# Designing a nanobody against a pentatricopeptide repeat protein

The target was a pentatricopeptide repeat-containing protein from Sapindales, possibly a single domain of it: MSMVGDGFVVFSAILRRGFNLDVMTFTHLIKGLFTKGRPMEATRLLNKMIVFGCRPDVVTFATLIHGLCRSDNPIVALELHEHVVNGNSKYGVTCKPNIVWYGSIIDGLCKDGFTDKAKELFSKMKGNGCW

The starting binder was this nanobody: QVQLVESGGGLVQAGGSLRLSCAASGRTSKIVIMGWFRQAPGKEREFVAAIQLFLGITYYADSVKGRFTISRDNAKNTVYLQMNSLKPEDTAVYYCAASRLSFGFREEEQYAYWGQGTQVTVSS

Backbone model:
Amino acid sequence: MSMVGDGFVVFSAILRRGFNLDVMTFTHLIKGLFTKGRPMEATRLLNKMIVFGCRPDVVTFATLIHGLCRSDNPIVALELHEHVVNGNSKYGVTCKPNIVWYGSIIDGLCKDGFTDKAKELFSKMKGNGCW
Amino acid sequence: QVQLVESGGGLVQAGGSLRLSCAASGRTSKIVIMGWFRQAPGKEREFVAAIQLFLGITYYADSVKGRFTISRDNAKNTVYLQMNSLKPEDTAVYYCAASRLSFGFREEEQYAYWGQGTQVTVSS
């Protein structure tokens, strides 16, 4: 059974019936792809979401950050974090990360030996008042 | 361990086009970025272009911006460099490189894996 295949069938059926996909549906599909061990496809869905005109929110980005860290991709998670917090217009929004978001990236960076980057991110978290 | 194999090099007239390919094999699931470097005779190896494989973000050296396009196919293991409006100054050995790190992508020292290079020669 392929969660991606099931998601594609639901996605196609929704579009054929004229329903608009919303942020929660895309976020659920993204989480499913991470659960299946397909992190690149999960990040590709982010791009499809944006092209479709559906704006990612803080839950969407937190799902991506958590999934990337859990799939041993903390450098990608850090890069995504920088785009989101620095107002990168590619994603159309700026979101304020929560403490779980920062913690996931910091833990992943430390595990992979990027302690300088982890320290830098921890300092940014404290400066932004996110505890 | 990752192996990179370049192809598509050759001789081309100034103003012409060439497409380089780089096929990655081995443990490619942790590769975050792939890029191209080039080395002309008597010169230091220089950054040409890179693509971040997860987020799809592309980067270019100023000297090739607008003429070269880096892309990847839907399979994650092959990266392309489309080189248009080629100049004699583009003559070099082109190397494919890959890294688990996307930071410092312009610096050759950040890339752990390298191809053997493919010659591109642009005649006037």
């Amino acid at each position: 059974m392929s969660m991606v295949g099931d998601g594609f069938v639901v996605f196609s059926a929704i579009l054929r019936r004229g329903f608009n996909l919303d942020v929660m549906t895309f976020t659920h599909l993204i989480k499913g792809l991470f659960t299946k061990g397909r992190p690149m496809e999960a990040t590709r869905l982010l791009n499809k979401m944006i092209v479709f005109g559906c704006r990612p929110d803080v839950v969407t980005f937190a799902t991506l950050i958590h999934g990337l860290c859990r799939s041993d991709n903390p450098i990608v998670a850090l890069e995504l974090h920088e785009h989101v917090v620095n107002g990168n217009s590619k994603y159309g929004v700026t979101c304020k990360p929560n403490i779980v978001w920062y913690g996931s990236i910091i833990d992943g960076l430390c595990k992979d030996g990027f302690t300088d980057k982890a320290k830098e991110l921890f300092s940014k978290m404290k400066g932004n008042g996110c505890w | 361990q990752v192996q990179l194999v370049e192809s598509g090099g050759g001789l081309v007239q100034a103003g012409g086009s060439l497409r380089l390919s780089c096929a990655a094999s081995g443990r490619t699931s942790k590769i975050v970025i792939m890029g191209w470097f080039r080395q002309a005779p008597g010169k230091e190896r220089e950054f040409v272009a890179a693509i971040q494989l997860f987020l799809g973000i592309t980067y270019y050296a100023d000297s090739v911006k607008g003429r070269f396009t880096i892309s990847r196919d839907n399979a994650k293991n092959t990266v392309y460099l489309q080189m248009n409006s080629l100049k004699p100054e583009d003559t070099a050995v082109y190397y494919c490189a890959a890294s688990r790190l996307s930071f410092g992508f312009r610096e050759e020292e950040q890339y752990a894996y390298w191809g053997q290079g493919t010659q591109v020669t642009v005649s006037s």

The site was largely helical. The binder's CDR2 lay against a mostly nonpolar patch around target Met40, Leu68 and Val76, while CDR3 reached target Ile75, Phe114 and Lys117. Both loops hydrogen-bonded to target Glu79, and CDR1 formed a salt bridge with target Asp72. Numbering is sequential along each chain, rather than by an antibody scheme. All structures and binding effects described here were computed, not measured.

1. With F54W and G56E in CDR2, predicted binding was far stronger than for the starting nanobody. Trp54 covered the same target residues as phenylalanine had (Pro39, Met40, Thr43, Leu68, Asn73 and Val76), perhaps more fully, though a backbone hydrogen bond to Thr43 disappeared. Glycine had made no lasting contact, whereas Glu56 lay against the target's oppositely charged Arg44 and hydrogen-bonded to Asn47 and, through backbone, Lys90. Neither change could be credited alone, and both entered the running best.

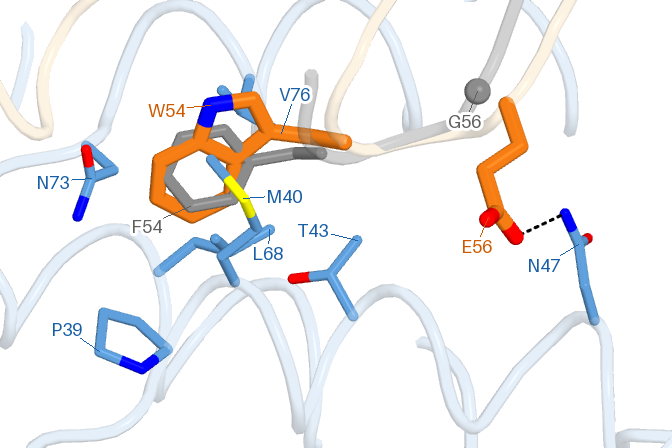
F54W and G56E near target Met40, Thr43, Asn47 and Val76, with old side chains gray, new ones orange and target residues blue. The close-ups each come from a single predicted structure, whose polar contacts are dashed; a bond that most other predictions lack is treated as absent in the text.

2. F103Q in CDR3 left predicted binding about the same and was not kept. The ring had touched target Ile75, Leu78, Glu79 and Lys117, while glutamine only hydrogen-bonded to Lys117. That polar contact may have offset the lost packing.

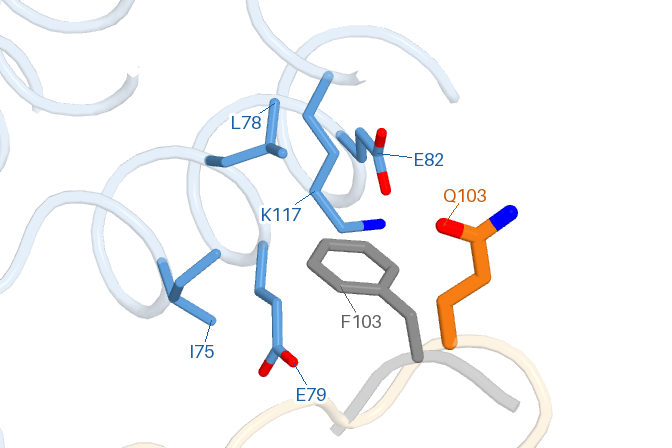
F103Q beside target Ile75, Leu78 and Lys117.

3. Combining Y59G in CDR2 with F103I in CDR3 gave a poorer predicted binder, so the running best stood. Glycine gave up tyrosine's hydrogen bond to target Glu79. Isoleucine reached only target Leu78, with neither phenylalanine's breadth nor glutamine's hydrogen bond. Either loss could have mattered.

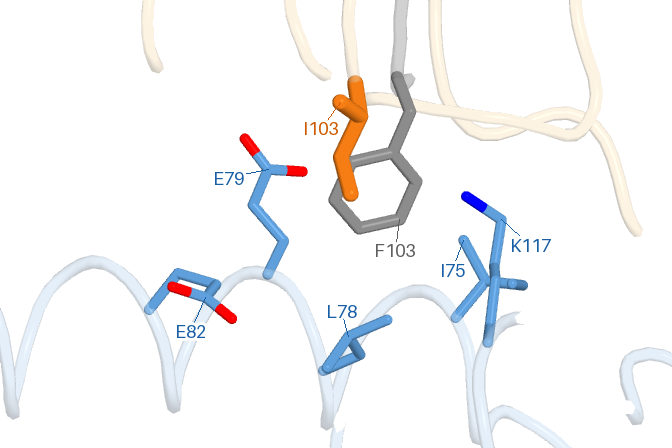
F103I near target Ile75, Leu78 and Lys117.

4. L101T in CDR3 was expected to enhance affinity, and joined the running best. Leucine had rested against target Ile75 and Phe114, whereas the smaller, more polar threonine merely grazed Ile75. The contacts did not explain the gain.

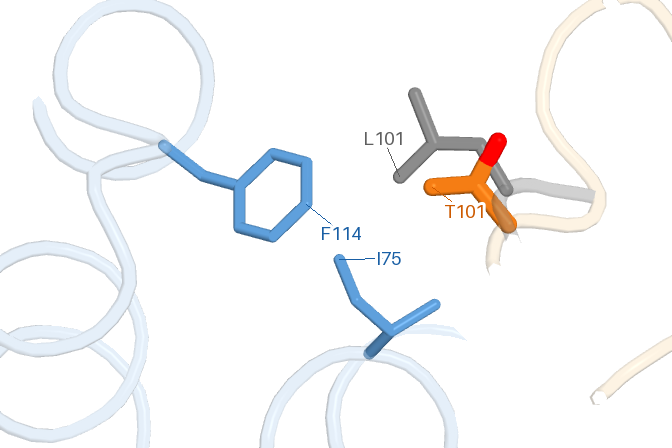
L101T beside target Ile75 and Phe114.

5. The design with K30R in CDR1, L55I and Y59W in CDR2, and S102R in CDR3 ranked far lower and was dropped. Binder residue 30 switched its salt bridge from target Asp72 to Asp112. Ile55 lost target Leu80 but gained a backbone hydrogen bond to Asn47. Trp59 lost tyrosine's bond to target Glu79, and Arg102 replaced serine's hydrogen bond to that residue with a salt bridge. No single cause could be isolated, but new charge pairs clearly did not guarantee a better prediction.

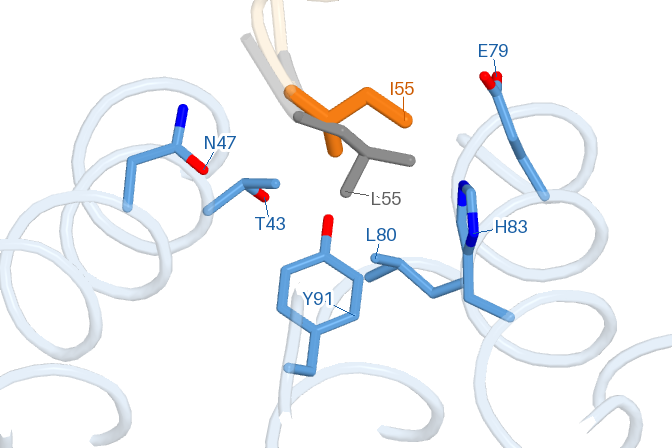
L55I near target Asn47, Glu79 and Leu80.

6. Q52R and Y59K, both in CDR2, were together expected to reduce affinity and were not kept. Positive charges near target Glu79 might seem attractive, yet neither formed a salt bridge. Arg52 touched Glu79 without glutamine's hydrogen bond, and Lys59 lost tyrosine's contact altogether.

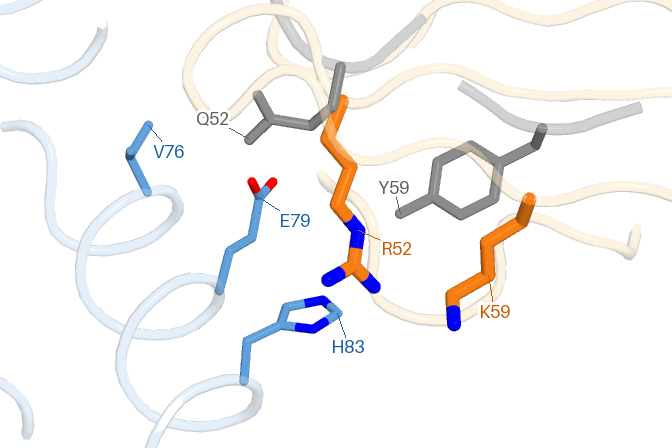
Q52R and Y59K near target Val76, Glu79 and His83.

7. W54Q in CDR2 ranked lower, so tryptophan stayed. Glutamine regained the backbone bond to target Thr43 but lost Pro39, Leu68 and Asn73, and binder Leu53 and Glu56 let go of target Arg44. A slimmer side chain apparently could not fill the patch or support its neighbours.

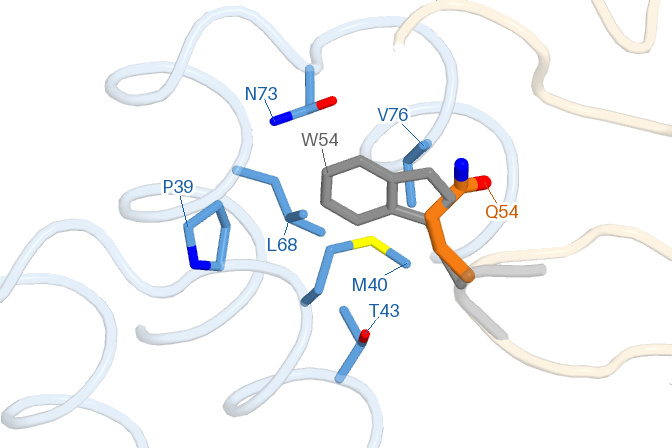
W54Q among target Pro39, Met40, Leu68 and Val76.

8. With L53W and W54N in CDR2, the design was far less likely to bind, by the model, and was set aside. Trp53 lost leucine's backbone bond to target Arg44 and found no replacement, while the short, polar Asn54 touched only target Met40. Moving the large ring one position along did not preserve its role, though the blame could not be divided.

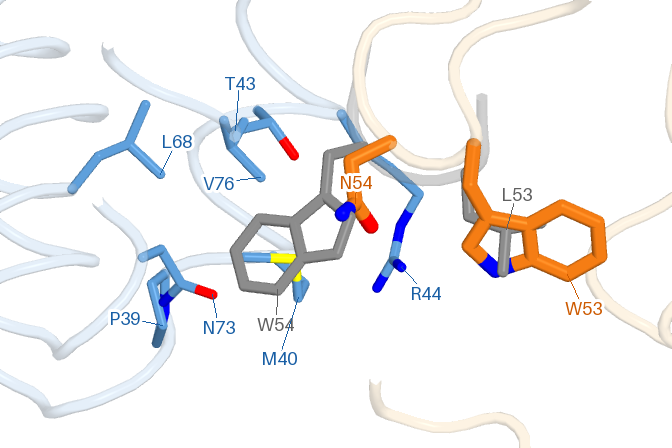
L53W and W54N near target Met40, Thr43 and Arg44.

9. G104E in CDR3 made no real difference to predicted binding and was not kept. Neither glycine nor glutamate made lasting contact with the target, so the added charge had no evident partner.

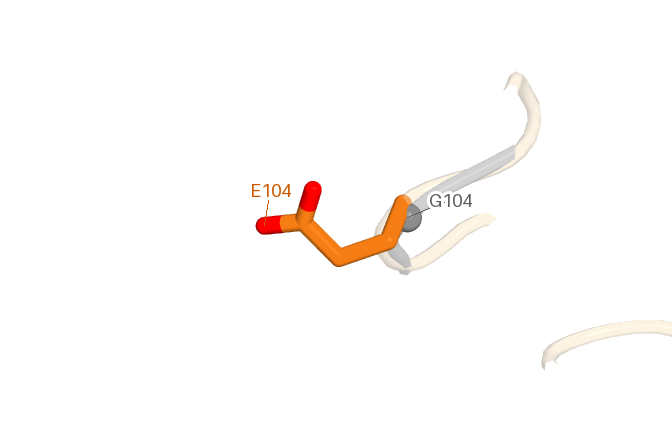
G104E, with no target residue close enough to be drawn.

10. After E107R in CDR3, the design ranked about level with the running best, which stood. The position was off the interface before and after, probably explaining why a charge reversal was tolerated.

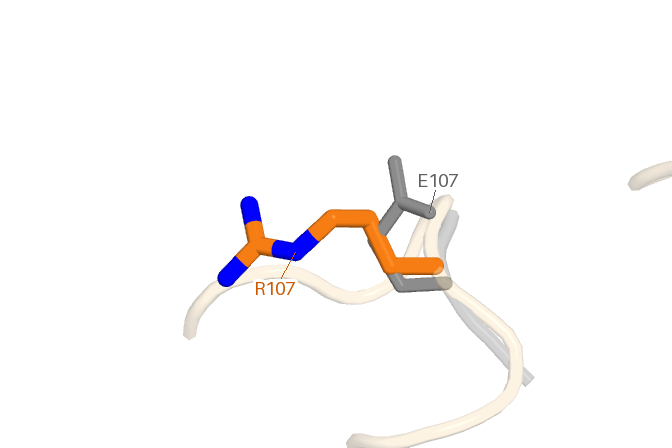
E107R, with no target residue near enough to show.

11. W54L in CDR2 produced a far poorer predicted binder and was discarded. Leucine touched nearly the same target residues as tryptophan, but binder Leu53 and Glu56 again lost hold of target Arg44. Being nonpolar was not enough, which suggested that the ring's size and shape mattered. The contacts did not explain why leucine fared worse than glutamine.

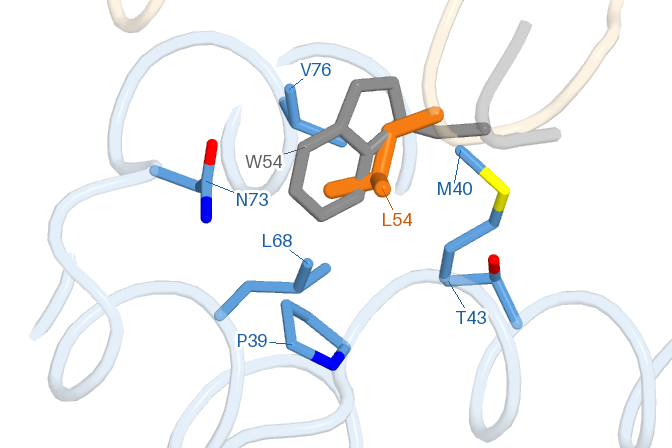
W54L among target Pro39, Met40, Leu68 and Val76.

12. Q52K in CDR2, with G104E, E107R and Q110E in CDR3, ranked higher, and all were carried into the running best. Lys52 lay against the oppositely charged target Glu79, without glutamine's hydrogen bond, and the other changed residues stayed off the target. Binder Val32 gained target Ile75, binder Phe103 traded target Leu78 for Phe114, and binder Tyr59 lost its bond to Glu79. G104E and E107R had each been neutral alone, making Lys52 a plausible but unproven contributor.

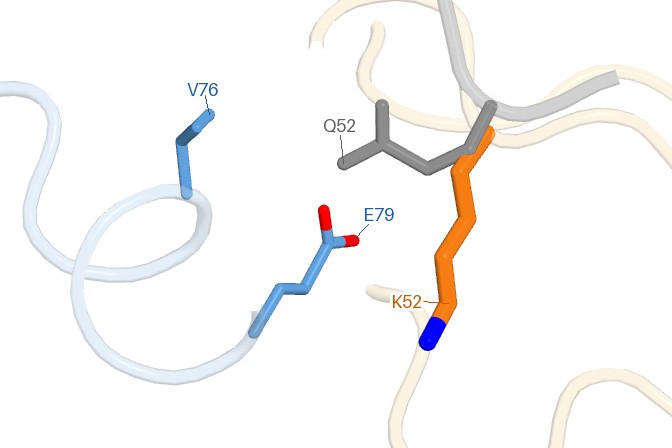
Q52K beside target Val76 and Glu79.

13. L55I in CDR2, now on its own, left expected affinity essentially unchanged, and leucine stayed. Both isomers touched target Glu79 and Leu80 and made a backbone bond to Lys90. This hinted that the other changes lay behind the drop in design 5, although the background differed.

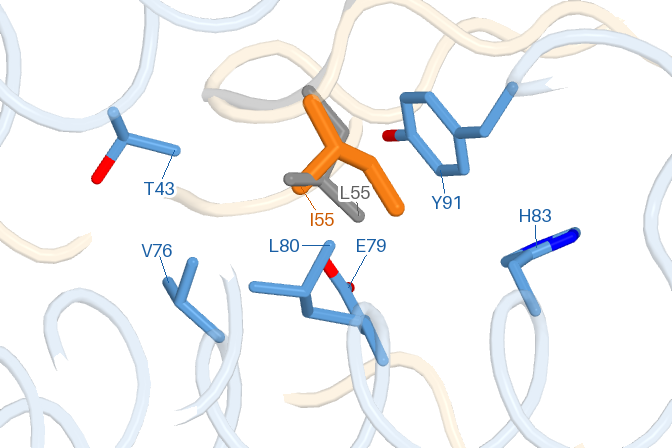
L55I beside target Glu79, Leu80 and His83.

14. Predicted binding held steady with R100L in CDR3, which was not adopted. Arginine and leucine each only brushed target Ile75, so neither charge nor nonpolar surface seemed to count there.

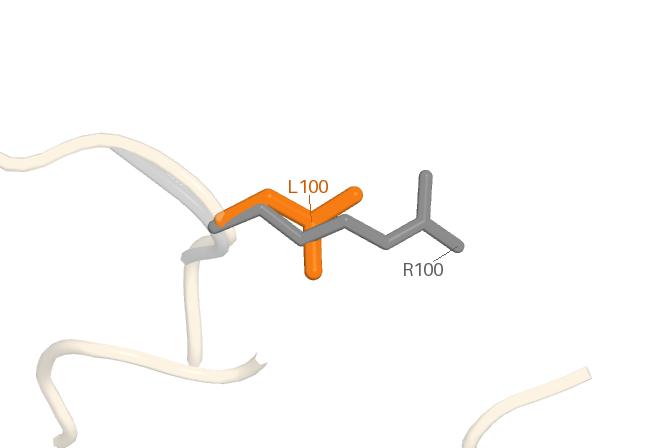
R100L, with no target residue close enough to be drawn.

15. K52R in CDR2, with T101K, S102I and F103L in CDR3, made predicted binding far weaker and was not kept. Arg52 gained a salt bridge to target Glu79, while Lys101 and Leu103 retained their predecessors' partners. However, Ile102 could not make serine's hydrogen bond to Glu79, and binder Lys30 lost its bonds to target Asp72. Those losses may have outweighed the gain, but no change was isolated.

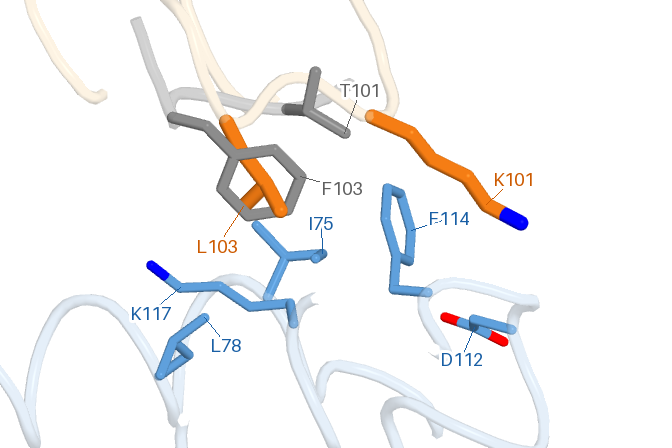
T101K and F103L near target Ile75, Phe114 and Lys117.

The overall best was design 12, carrying Q52K, F54W, G56E, L101T, G104E, E107R and Q110E. It ranked far higher than the start, and its interface was predicted with confidence: QVQLVESGGGLVQAGGSLRLSCAASGRTSKIVIMGWFRQAPGKEREFVAAIKLWLEITYYADSVKGRFTISRDNAKNTVYLQMNSLKPEDTAVYYCAASRTSFEFRREEEYAYWGQGTQVTVSS

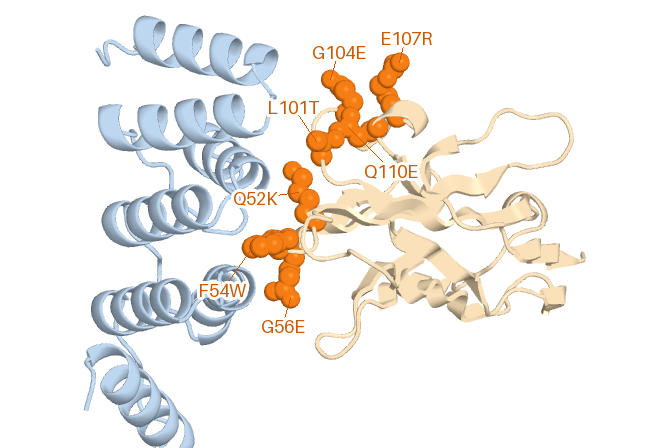
The final complex, with the target pale blue, the binder pale orange and side chains that differ from the start as orange spheres.

Above all, the predictions favored a large aromatic side chain at binder position 54, with tryptophan covering the target patch around Met40, Leu68 and Val76. Beside it, the best design placed Glu56 at target Arg44 and Asn47, and leucine at 55, where isoleucine served equally. Around target Glu79 it used Lys52 and the small hydrogen-bond donor Ser102, while Lys30 paired with target Asp72. Threonine was preferred to leucine at binder position 101, and either phenylalanine or glutamine suited 103 beside target Lys117. Binder positions 100, 104 and 107 tolerated the changes tried.

The clearest thing to avoid was a smaller residue at 54. Designs that replaced Tyr59 or Ser102, or put arginine at 52, also ranked lower, but always carried other changes, so those warnings were less certain.